# Mutating a minibinder against a VOC family protein

The target is a VOC family protein from the Terrabacteria group, possibly a single domain of it: MLAKYPLEASLPASDIDRAKAFYRDKLGLEPAEETGDGGAFYDTGGARFLLYPSGFAGTNQATAAGWQVDDIESVVAALRAKGVEFQEYDFDELKTVDGIATLPDGLKGAWFVDSEGNILSVFQLAP

The starting design is a 92-residue minibinder: GPEERAAIRRELSQVFAAIRAFYRDERAAAELVAAFDRFLRRLREGGAISEDTRRRQRRRYREARRDRRKLYRLIWLFMQDIPALAALLRQQ

Co-folded model of the target and the binder:
């Protein structure tokens, strides 16, 4: 039943003005539609997400959302140039290099945290 | 506690080593599933996941053992938890 309907993610923000500035200045995203409570919908790559005011922002330790990209090194470099700080991980057998973790088949992932504590990713599927 | 986090870190490192071994030789699928099983047990013992979660995840990996495409997919889904695992381990 739901397969014919678009999914819209929802990302909480404890300070919605700070969050909108982060998405604008660091990620290059402007609201497509404002809500009456200070939140906003964003359109990105044919998908949509809601950024909304919430006191529960920053409580999710899992990846909240992510972008599939086709040149993760260029995307990560561009975001870092805007001031996005990518997480660095070292689990001995899996290490990030310049924020990018690579599996042997070429699957790549990189993670950052927005101003509100939402964990976000960019990832590139294996060829 | 610190001892539980250290054990979790050790098993996580072994999961990634087993992932690399599996990519080199898919006959290592059983060893990868065993590494996930030990890792999940340590997470449960450390309180990071419930017993129900451990049982469901263990079942998924064991069912995928004979289906390499499912096992590759489960590896990708496992990567989604890296930030949470890193946060857990920073408390050591």
């Amino acid at each position: 039943m739901l397969a014919k309907y678009p999914l819209e993610a929802s990302l909480p923000a404890s300070d919605i003005d700070r969050a909108k500035a982060f998405y604008r200045d660091k990620l290059g995203l402007e609201p497509a539609e404002e809500t009456g409570d200070g939140g906003a919908f964003y359109d990105t790559g044919g998908a949509r997400f809601l950024l909304y005011p919430s006191g529960f922002a920053g409580t999710n330790q899992a990846t909240a959302a992510g972008w599939q990209v086709d040149d993760i090194e260029s995307v990560v470099a561009a975001l870092r140039a805007k001031g996005v700080e990518f997480q660095e991980y070292d689990f001995d057998e899996l290490k990030t290099v310049d924020g990018i973790a690579t599996l042997p088949d070429g699957l790549k992932g990189a993670w950052f945290v927005d101003s509100e504590g939402n964990i976000l990713s960019v990832f590139q599927l294996a060829p | 506690g610190p001892e539980e986090r250290a054990a979790i870190r050790r098993e996580l490192s072994q999961v990634f080593a087993a992932i690399r071994a599996f990519y080199r030789d898919e006959r290592a699928a059983a060893e990868l599933v065993a590494a996930f099983d030990r890792f999940l047990r340590r997470l449960r013992e450390g309180g990071a996941i419930s017993e129900d979660t451990r049982r469901r995840q263990r079942r998924r990996y064991r069912e995928a053992r004979r289906d390499r495409r499912k096992l590759y997919r489960l590896i990708w889904l496992f990567m989604q938890d890296i930030p949470a695992l890193a946060a857990l381990l920073r408390q050591q």

The site combines strands and loops. The target's strands supply hydrophobic side chains such as Leu103, Leu107 and Trp111, while a loop mixes Tyr89, Phe91 and Leu94 with acidic Asp90, Asp92 and Glu93. The binder meets this surface with helices 1 and 4.

All structures and outcomes here are computed, not measured. Each mutant is compared with the parent sequence, the best design up to that point.

## I75E/M79Y

Up, down or flat: how does I75E/M79Y affect binding?

Prediction: Down. In the parent, helix 4 places Met79 against target Leu94 and Leu103, with Ile75 grazing the latter. The mutant has no reliable bound model. Polar groups may suit these leucines poorly, but the two effects cannot be separated.

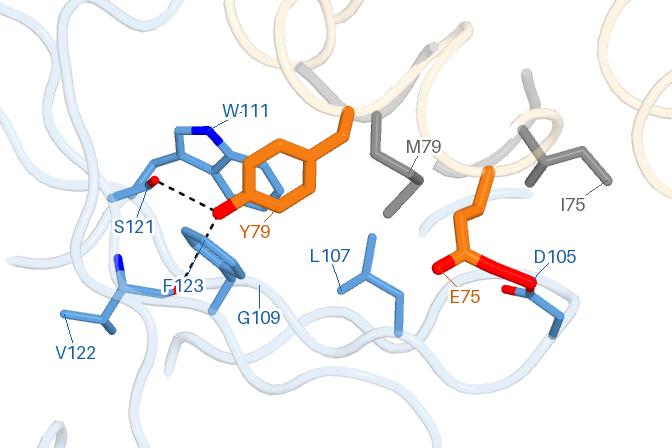
I75E/M79Y near target Leu107 and Trp111, with old side chains gray, new ones orange and target residues blue. Each close-up shows one of several predicted models, with close polar atoms joined by dashes; the description keeps to bonds found in a majority of the models.

## F16I/A17R/A28R/Q91S

Would F16I/A17R/A28R/Q91S bind any differently from the parent sequence?

Prediction: Yes, more weakly. On helix 1, Phe16 originally lies against target Phe91, Glu93 and Leu94, and Ala17 meets the same glutamate. Binder positions 28 and 91 make no lasting contact. The mutant cannot be placed with confidence, so the cause stays open.

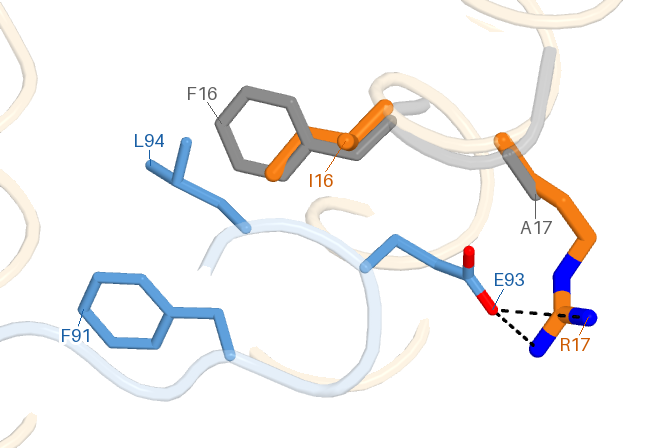
F16I and A17R beside target Phe91, Glu93 and Leu94.

## I82L/L85F

Does I82L/L85F raise binding?

Prediction: It does. On helix 4, Leu82 keeps isoleucine's contacts with target Tyr89, Phe91 and Trp111 and adds Leu94. Binder Phe85 reaches target Phe91, where leucine had no steady partner. Either mutation may fill out this hydrophobic patch, and both are carried forward.

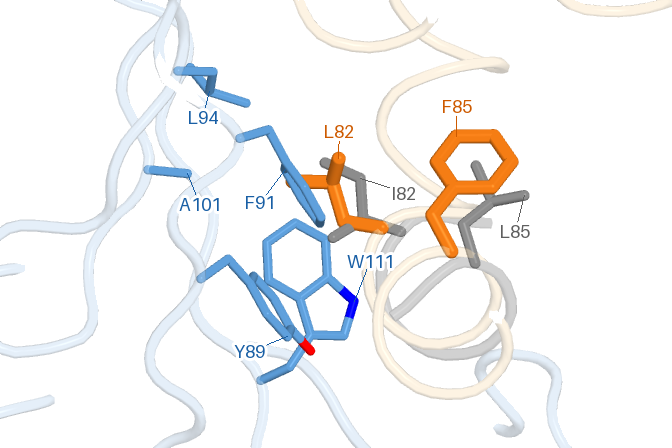
I82L/L85F among target Tyr89, Phe91, Leu94 and Trp111.

## M79Y

Does M79Y send binding up or down, or leave it flat?

Prediction: Down, sharply. The binder's flexible, nonpolar methionine rests on target Leu94 and Leu103, and with tyrosine no trustworthy complex emerges. Burying a hydroxyl among leucines may be costly, since their side chains cannot replace its hydrogen bonds to water.

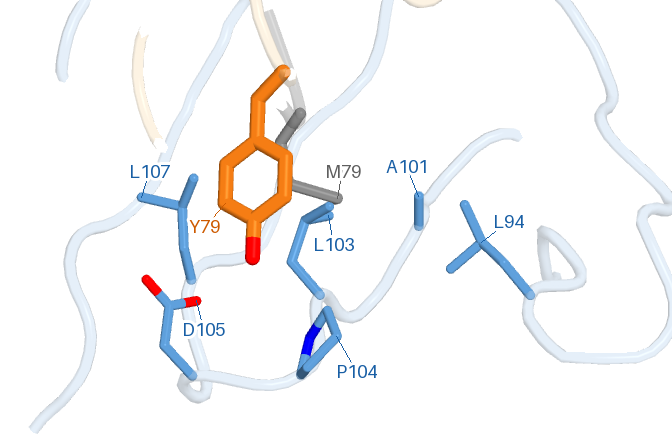
M79Y near target Leu94, Ala101 and Leu103.

## R66G/M79F

Would R66G/M79F change how the binder holds the target?

Prediction: Yes, it binds more strongly. Binder Phe79 retains target Leu94 and Leu103 and also reaches Ala101, Leu107, Lys108, Gly109 and Trp111. Position 66, in a binder loop, has no stable contact before or after. A flat, nonpolar ring lying against the strands is a plausible explanation, though M79F is not tested alone. Both mutations join the parent sequence.

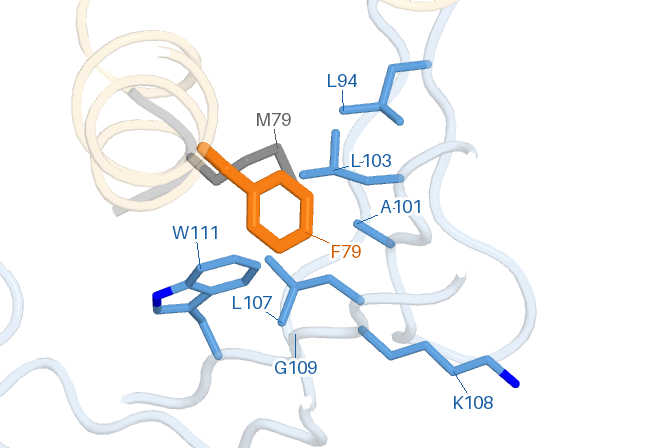
M79F with target Leu94, Leu103, Gly109 and Trp111.

## P2E/F16L

Does P2E/F16L strengthen binding?

Prediction: It doesn't; it weakens it. Binder Leu16 touches target Phe91, Glu93 and Leu94 as phenylalanine did, but binder Phe85 loses its contact with target Phe91. Position 2 stays off the interface. The smaller leucine may pack less fully, although the pair leaves that unproven.

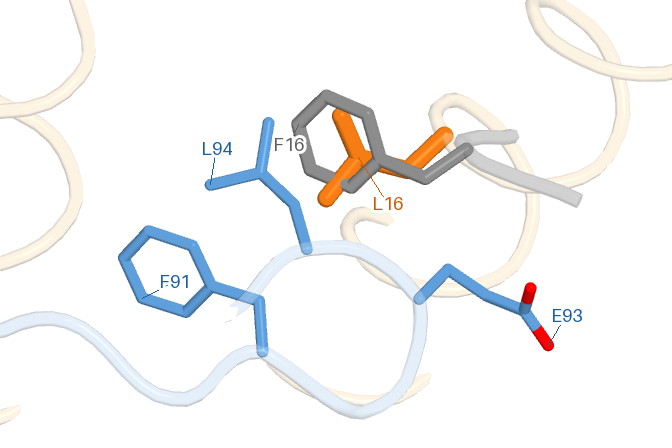
F16L beside target Phe91, Glu93 and Leu94.

## A17R

Up, down or flat: what does A17R do to binding?

Prediction: Flat. The binder's new arginine keeps alanine's packing against target Glu93 and adds a salt bridge. The cost of shedding water and ordering a long side chain may cancel the attraction. The parent sequence stands.

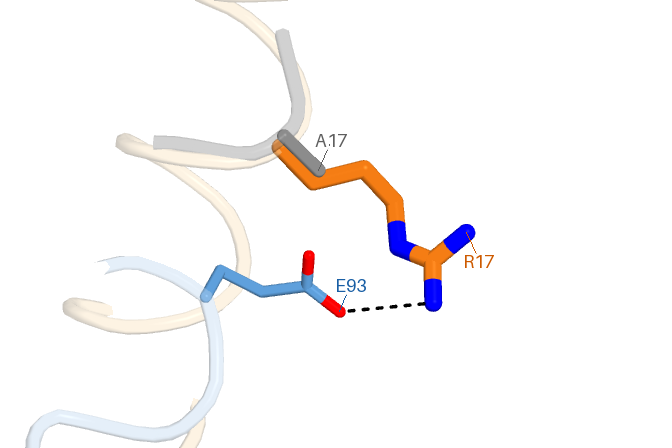
A17R next to target Glu93.

## A17R/T53Q

Would A17R/T53Q bind differently from the parent sequence?

Prediction: No, essentially the same. Binder Arg17 again pairs with target Glu93, while position 53 on helix 3 has no lasting target contact as either residue. Neither mutation is kept.

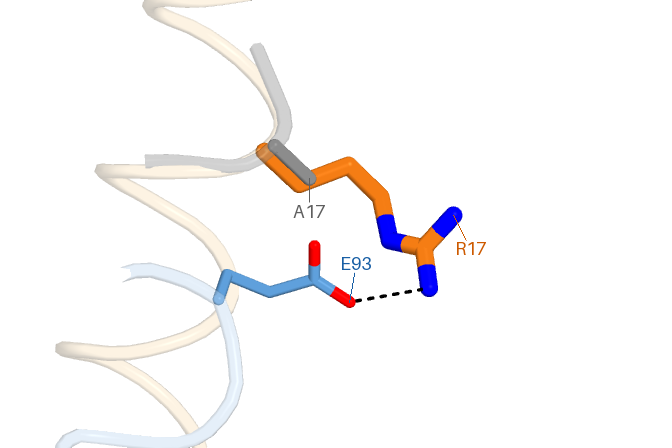
A17R, from A17R/T53Q, with target Glu93.

## S13L/A17T/W76Y/F79M

Does S13L/A17T/W76Y/F79M raise binding?

Prediction: It doesn't; it lowers it. Binder Met79 reaches only target Leu94, Leu103 and Phe123, giving up much of the ring's footprint. On helix 1, Leu13 trades serine's hydrogen bond to the target backbone for packing, Thr17 only brushes target Glu93, and Arg9 loses its salt bridges. Binder Tyr76 gains target Phe123 and Leu125, apparently too little to compensate.

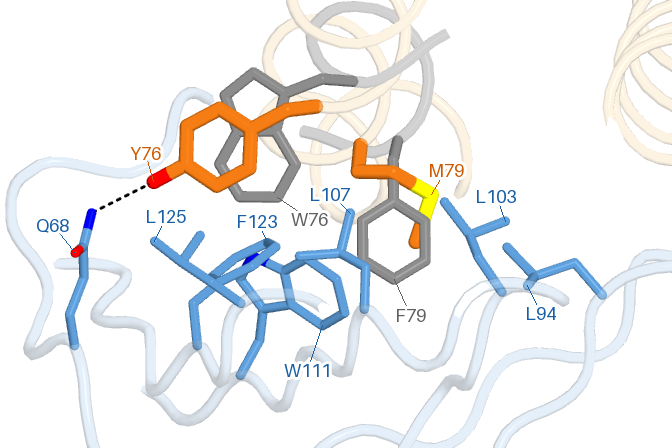
F79M and W76Y near target Leu103, Leu107, Phe123 and Leu125.

## P2E/A17R/Y72R/L88V

Is binding up, down or flat with P2E/A17R/Y72R/L88V?

Prediction: Up. Binder Arg17 forms its salt bridge with target Glu93, but that made no appreciable difference alone. Positions 2, 72 and 88 have no steady target partners before or after, so the contacts do not explain the gain. All four mutations are carried forward.

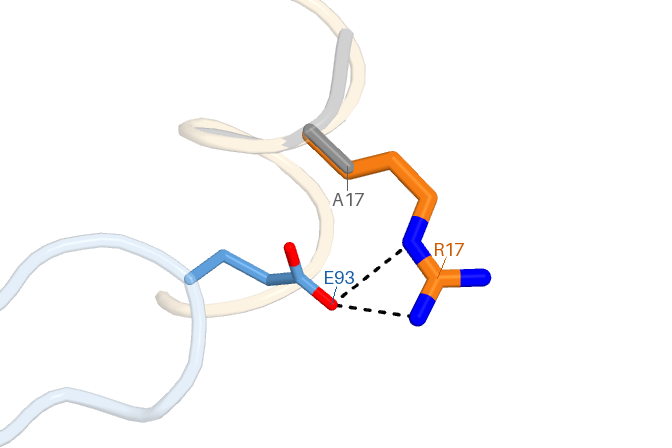
A17R, from P2E/A17R/Y72R/L88V, with target Glu93.

## R9I/P83V

Would R9I/P83V alter binding?

Prediction: Yes, it is much weaker. In the parent, Arg9 forms salt bridges with target Asp90 and Asp92 and a hydrogen bond to the Asp90 backbone, none of which an isoleucine side chain can make. Binder Pro83 nestles against target Trp111 and Ile119. The mutant yields no dependable complex, and either loss could be responsible.

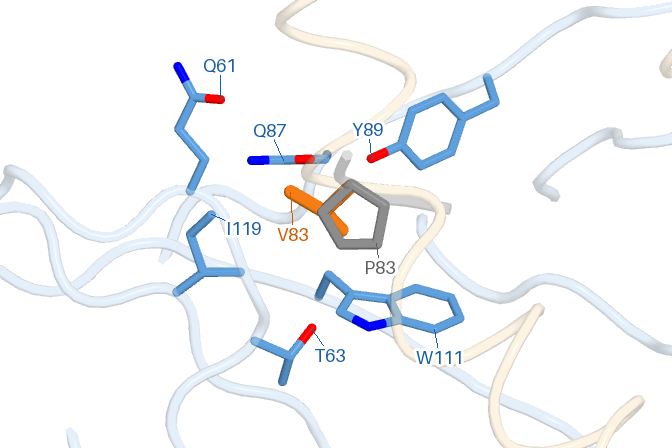
P83V near target Tyr89, Trp111 and Ile119.

## F16I/F79Y

Does F16I/F79Y improve binding?

Prediction: It doesn't; it lowers it greatly. Binder Ile16 no longer reaches target Phe91. Binder Tyr79 gives up target Leu94, Ala101, Lys108, Gly109 and Trp111 and picks up Pro104 and Asp105, as though the hydroxyl steers the ring out of its seat. Binder Tyr23 also loses its hydrogen bond to target Asp105.

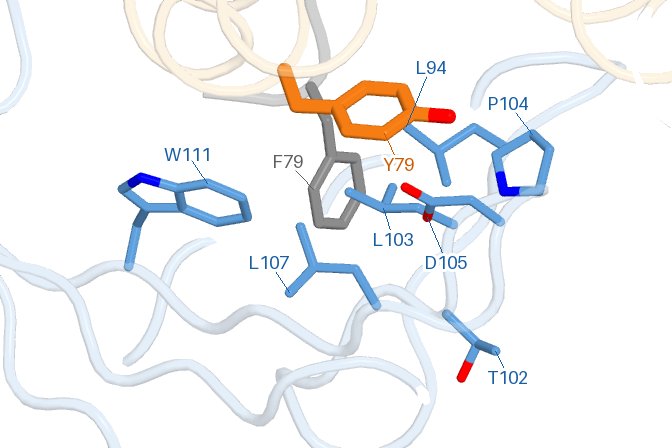
F79Y with target Leu103, Pro104, Asp105 and Leu107.

## F16L/L82I

Up, down or flat: where does F16L/L82I take binding?

Prediction: Far down. Binder Leu16 keeps the same partners, but Ile82 loses target Trp111, and binder Arg9 loses its salt bridge to target Asp90. F16L has now appeared in two losing mutants. Isoleucine branches closer to the backbone than leucine, so shape at position 82 may add to the cost.

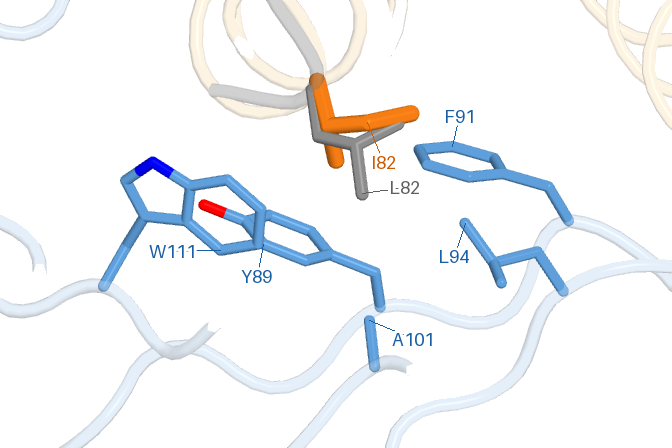
L82I among target Tyr89, Phe91, Leu94 and Trp111.

## S13A/R17A/R72G/F79M

Would S13A/R17A/R72G/F79M bind any differently?

Prediction: Yes, more weakly. Binder Met79 drops target Leu94, Lys108 and Gly109. Binder Ala13 and Ala17 both touch target Glu93, but the salt bridge from position 17 is gone. Position 72 stays out of contact, though glycine could loosen helix 4. The blame cannot be divided among the four.

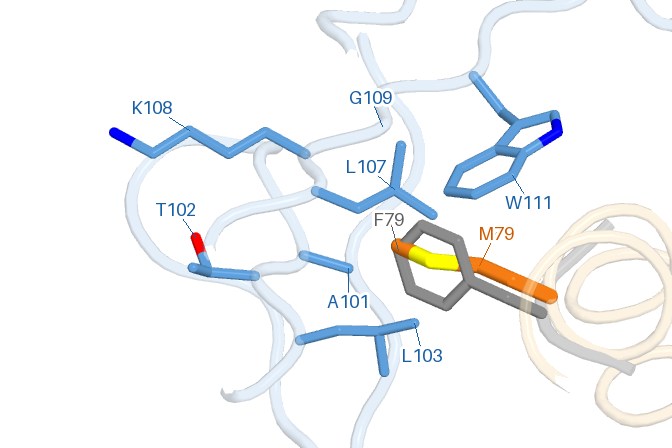
F79M beside target Ala101, Leu103, Leu107 and Trp111.

## L77Q

Does L77Q raise binding?

Prediction: It does. Neither leucine nor the more polar glutamine makes lasting target contact from this spot on helix 4, so the contacts offer no explanation. L77Q enters the parent sequence.

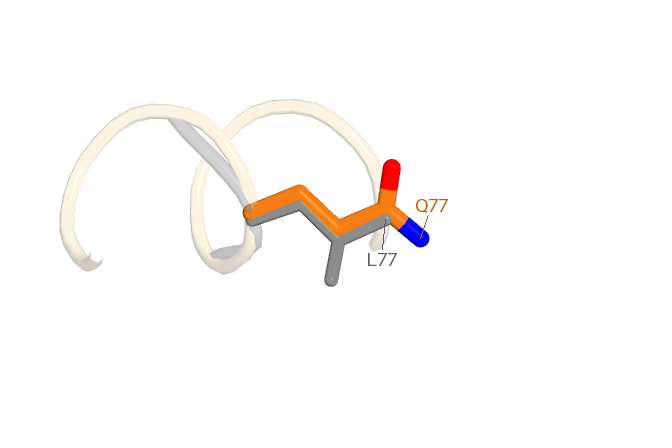
L77Q, with no target residue near enough to draw.

## R17K/F79I

Is binding up, down or flat with R17K/F79I?

Prediction: Down. Binder Lys17 preserves the positive charge and the packing against target Glu93. Binder Ile79 keeps only target Leu103 and Trp111. The likelier cause is that a short, branched side chain cannot cover the surface the ring did.

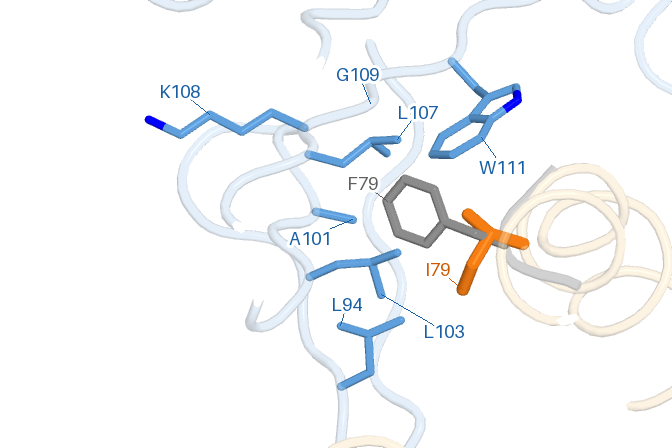
F79I near target Leu94, Leu103 and Trp111.

## S13T/F79Y

Would S13T/F79Y bind differently from the parent sequence?

Prediction: Yes, far more weakly. Binder Tyr79 finds a hydrogen bond to the backbone of target Ala101 but loses Leu94, Lys108 and Gly109. Binder Thr13 lacks serine's bond to the backbone of target Phe91, and binder Arg9 loses its salt bridge to target Asp92. The new bond seems a poor exchange.

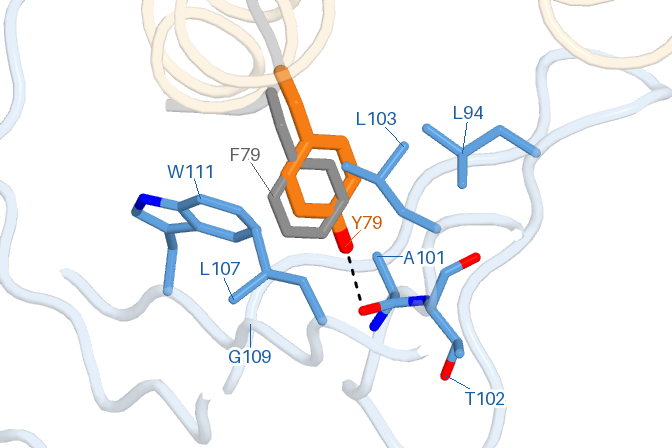
F79Y with target Ala101, Leu103, Leu107 and Trp111.

## F16M/L82I/P83W/R90H

Does F16M/L82I/P83W/R90H strengthen binding?

Prediction: It doesn't; it weakens it severely. The parent's Phe16, Leu82 and Pro83 together cover target Tyr89, Phe91, Leu94 and Trp111, while its Arg90 merely skims target Gln87. Tryptophan may be too bulky for proline's place, but without a credible bound model that remains a guess.

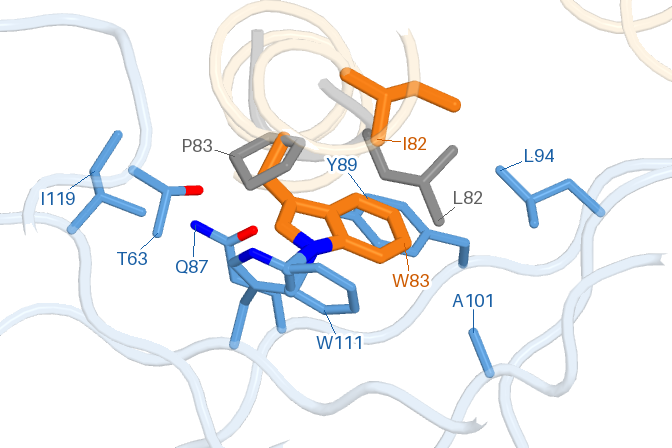
P83W and L82I near target Tyr89, Trp111 and Ile119.

## S13N/F79Y

Up, down or flat: how does S13N/F79Y affect binding?

Prediction: Down by a wide margin. Binder Asn13 keeps the hydrogen bond to the backbone of target Phe91 and adds one to that of Glu93, yet binder Tyr79 retains only target Leu103. Every mutant with tyrosine here fares worse, which suggests that this patch tolerates the hydroxyl poorly.

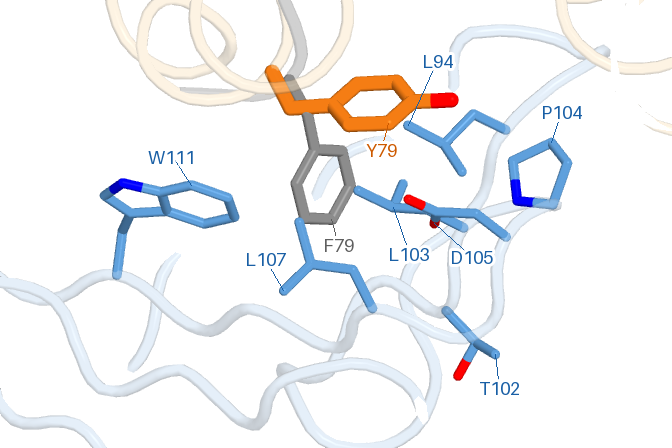
F79Y beside target Leu94, Leu103 and Trp111.

## The final design

The best design is the L77Q mutant, which carries P2E/A17R/R66G/Y72R/L77Q/M79F/I82L/L85F/L88V relative to the start: GEEERAAIRRELSQVFRAIRAFYRDERAAAELVAAFDRFLRRLREGGAISEDTRRRQRRRYREARGDRRKLRRLIWQFFQDLPAFAAVLRQQ

Its predicted binding is far better than the starting design's, and its interface is modelled with confidence.

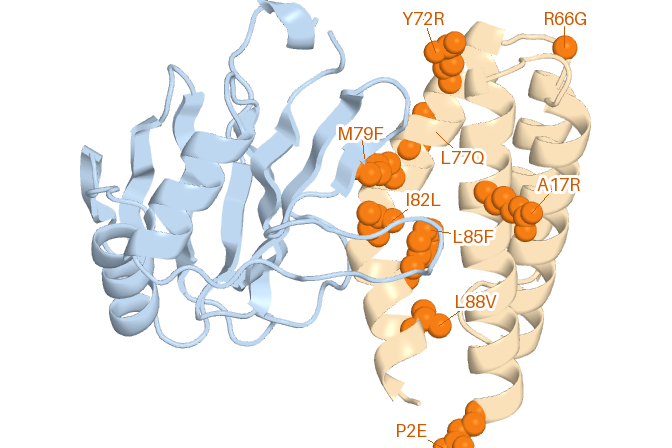
The final complex, with the target pale blue, the binder pale orange and side chains that differ from the start as orange spheres.

## What this target wants from a binder

The predictions favor a closely fitted nonpolar center on helix 4. Phenylalanine is preferred at binder position 79, spanning target Leu94 and the strand surface from Ala101 to Trp111. Beside it, leucine at 82 and proline at 83 meet target Tyr89 and Trp111.

On helix 1, they favor keeping Phe16 against target Phe91 and Leu94, with polar partners around it: Arg9 and Arg20 for the target's acidic loop, Ser13 for that loop's backbone, and Tyr23 for target Asp105. Binder Arg20 and Tyr23 are never mutated, so their case rests on contacts alone. An extra salt bridge from position 17 brings no predicted gain by itself, whereas glutamine at 77 helps without steady contact.

The clearest thing to avoid is tyrosine at binder position 79. Mutants that put methionine or isoleucine in place of Phe79, or replace Arg9, Phe16, Leu82 or Pro83, are also predicted to bind more weakly, although each of those changes is tested only alongside others.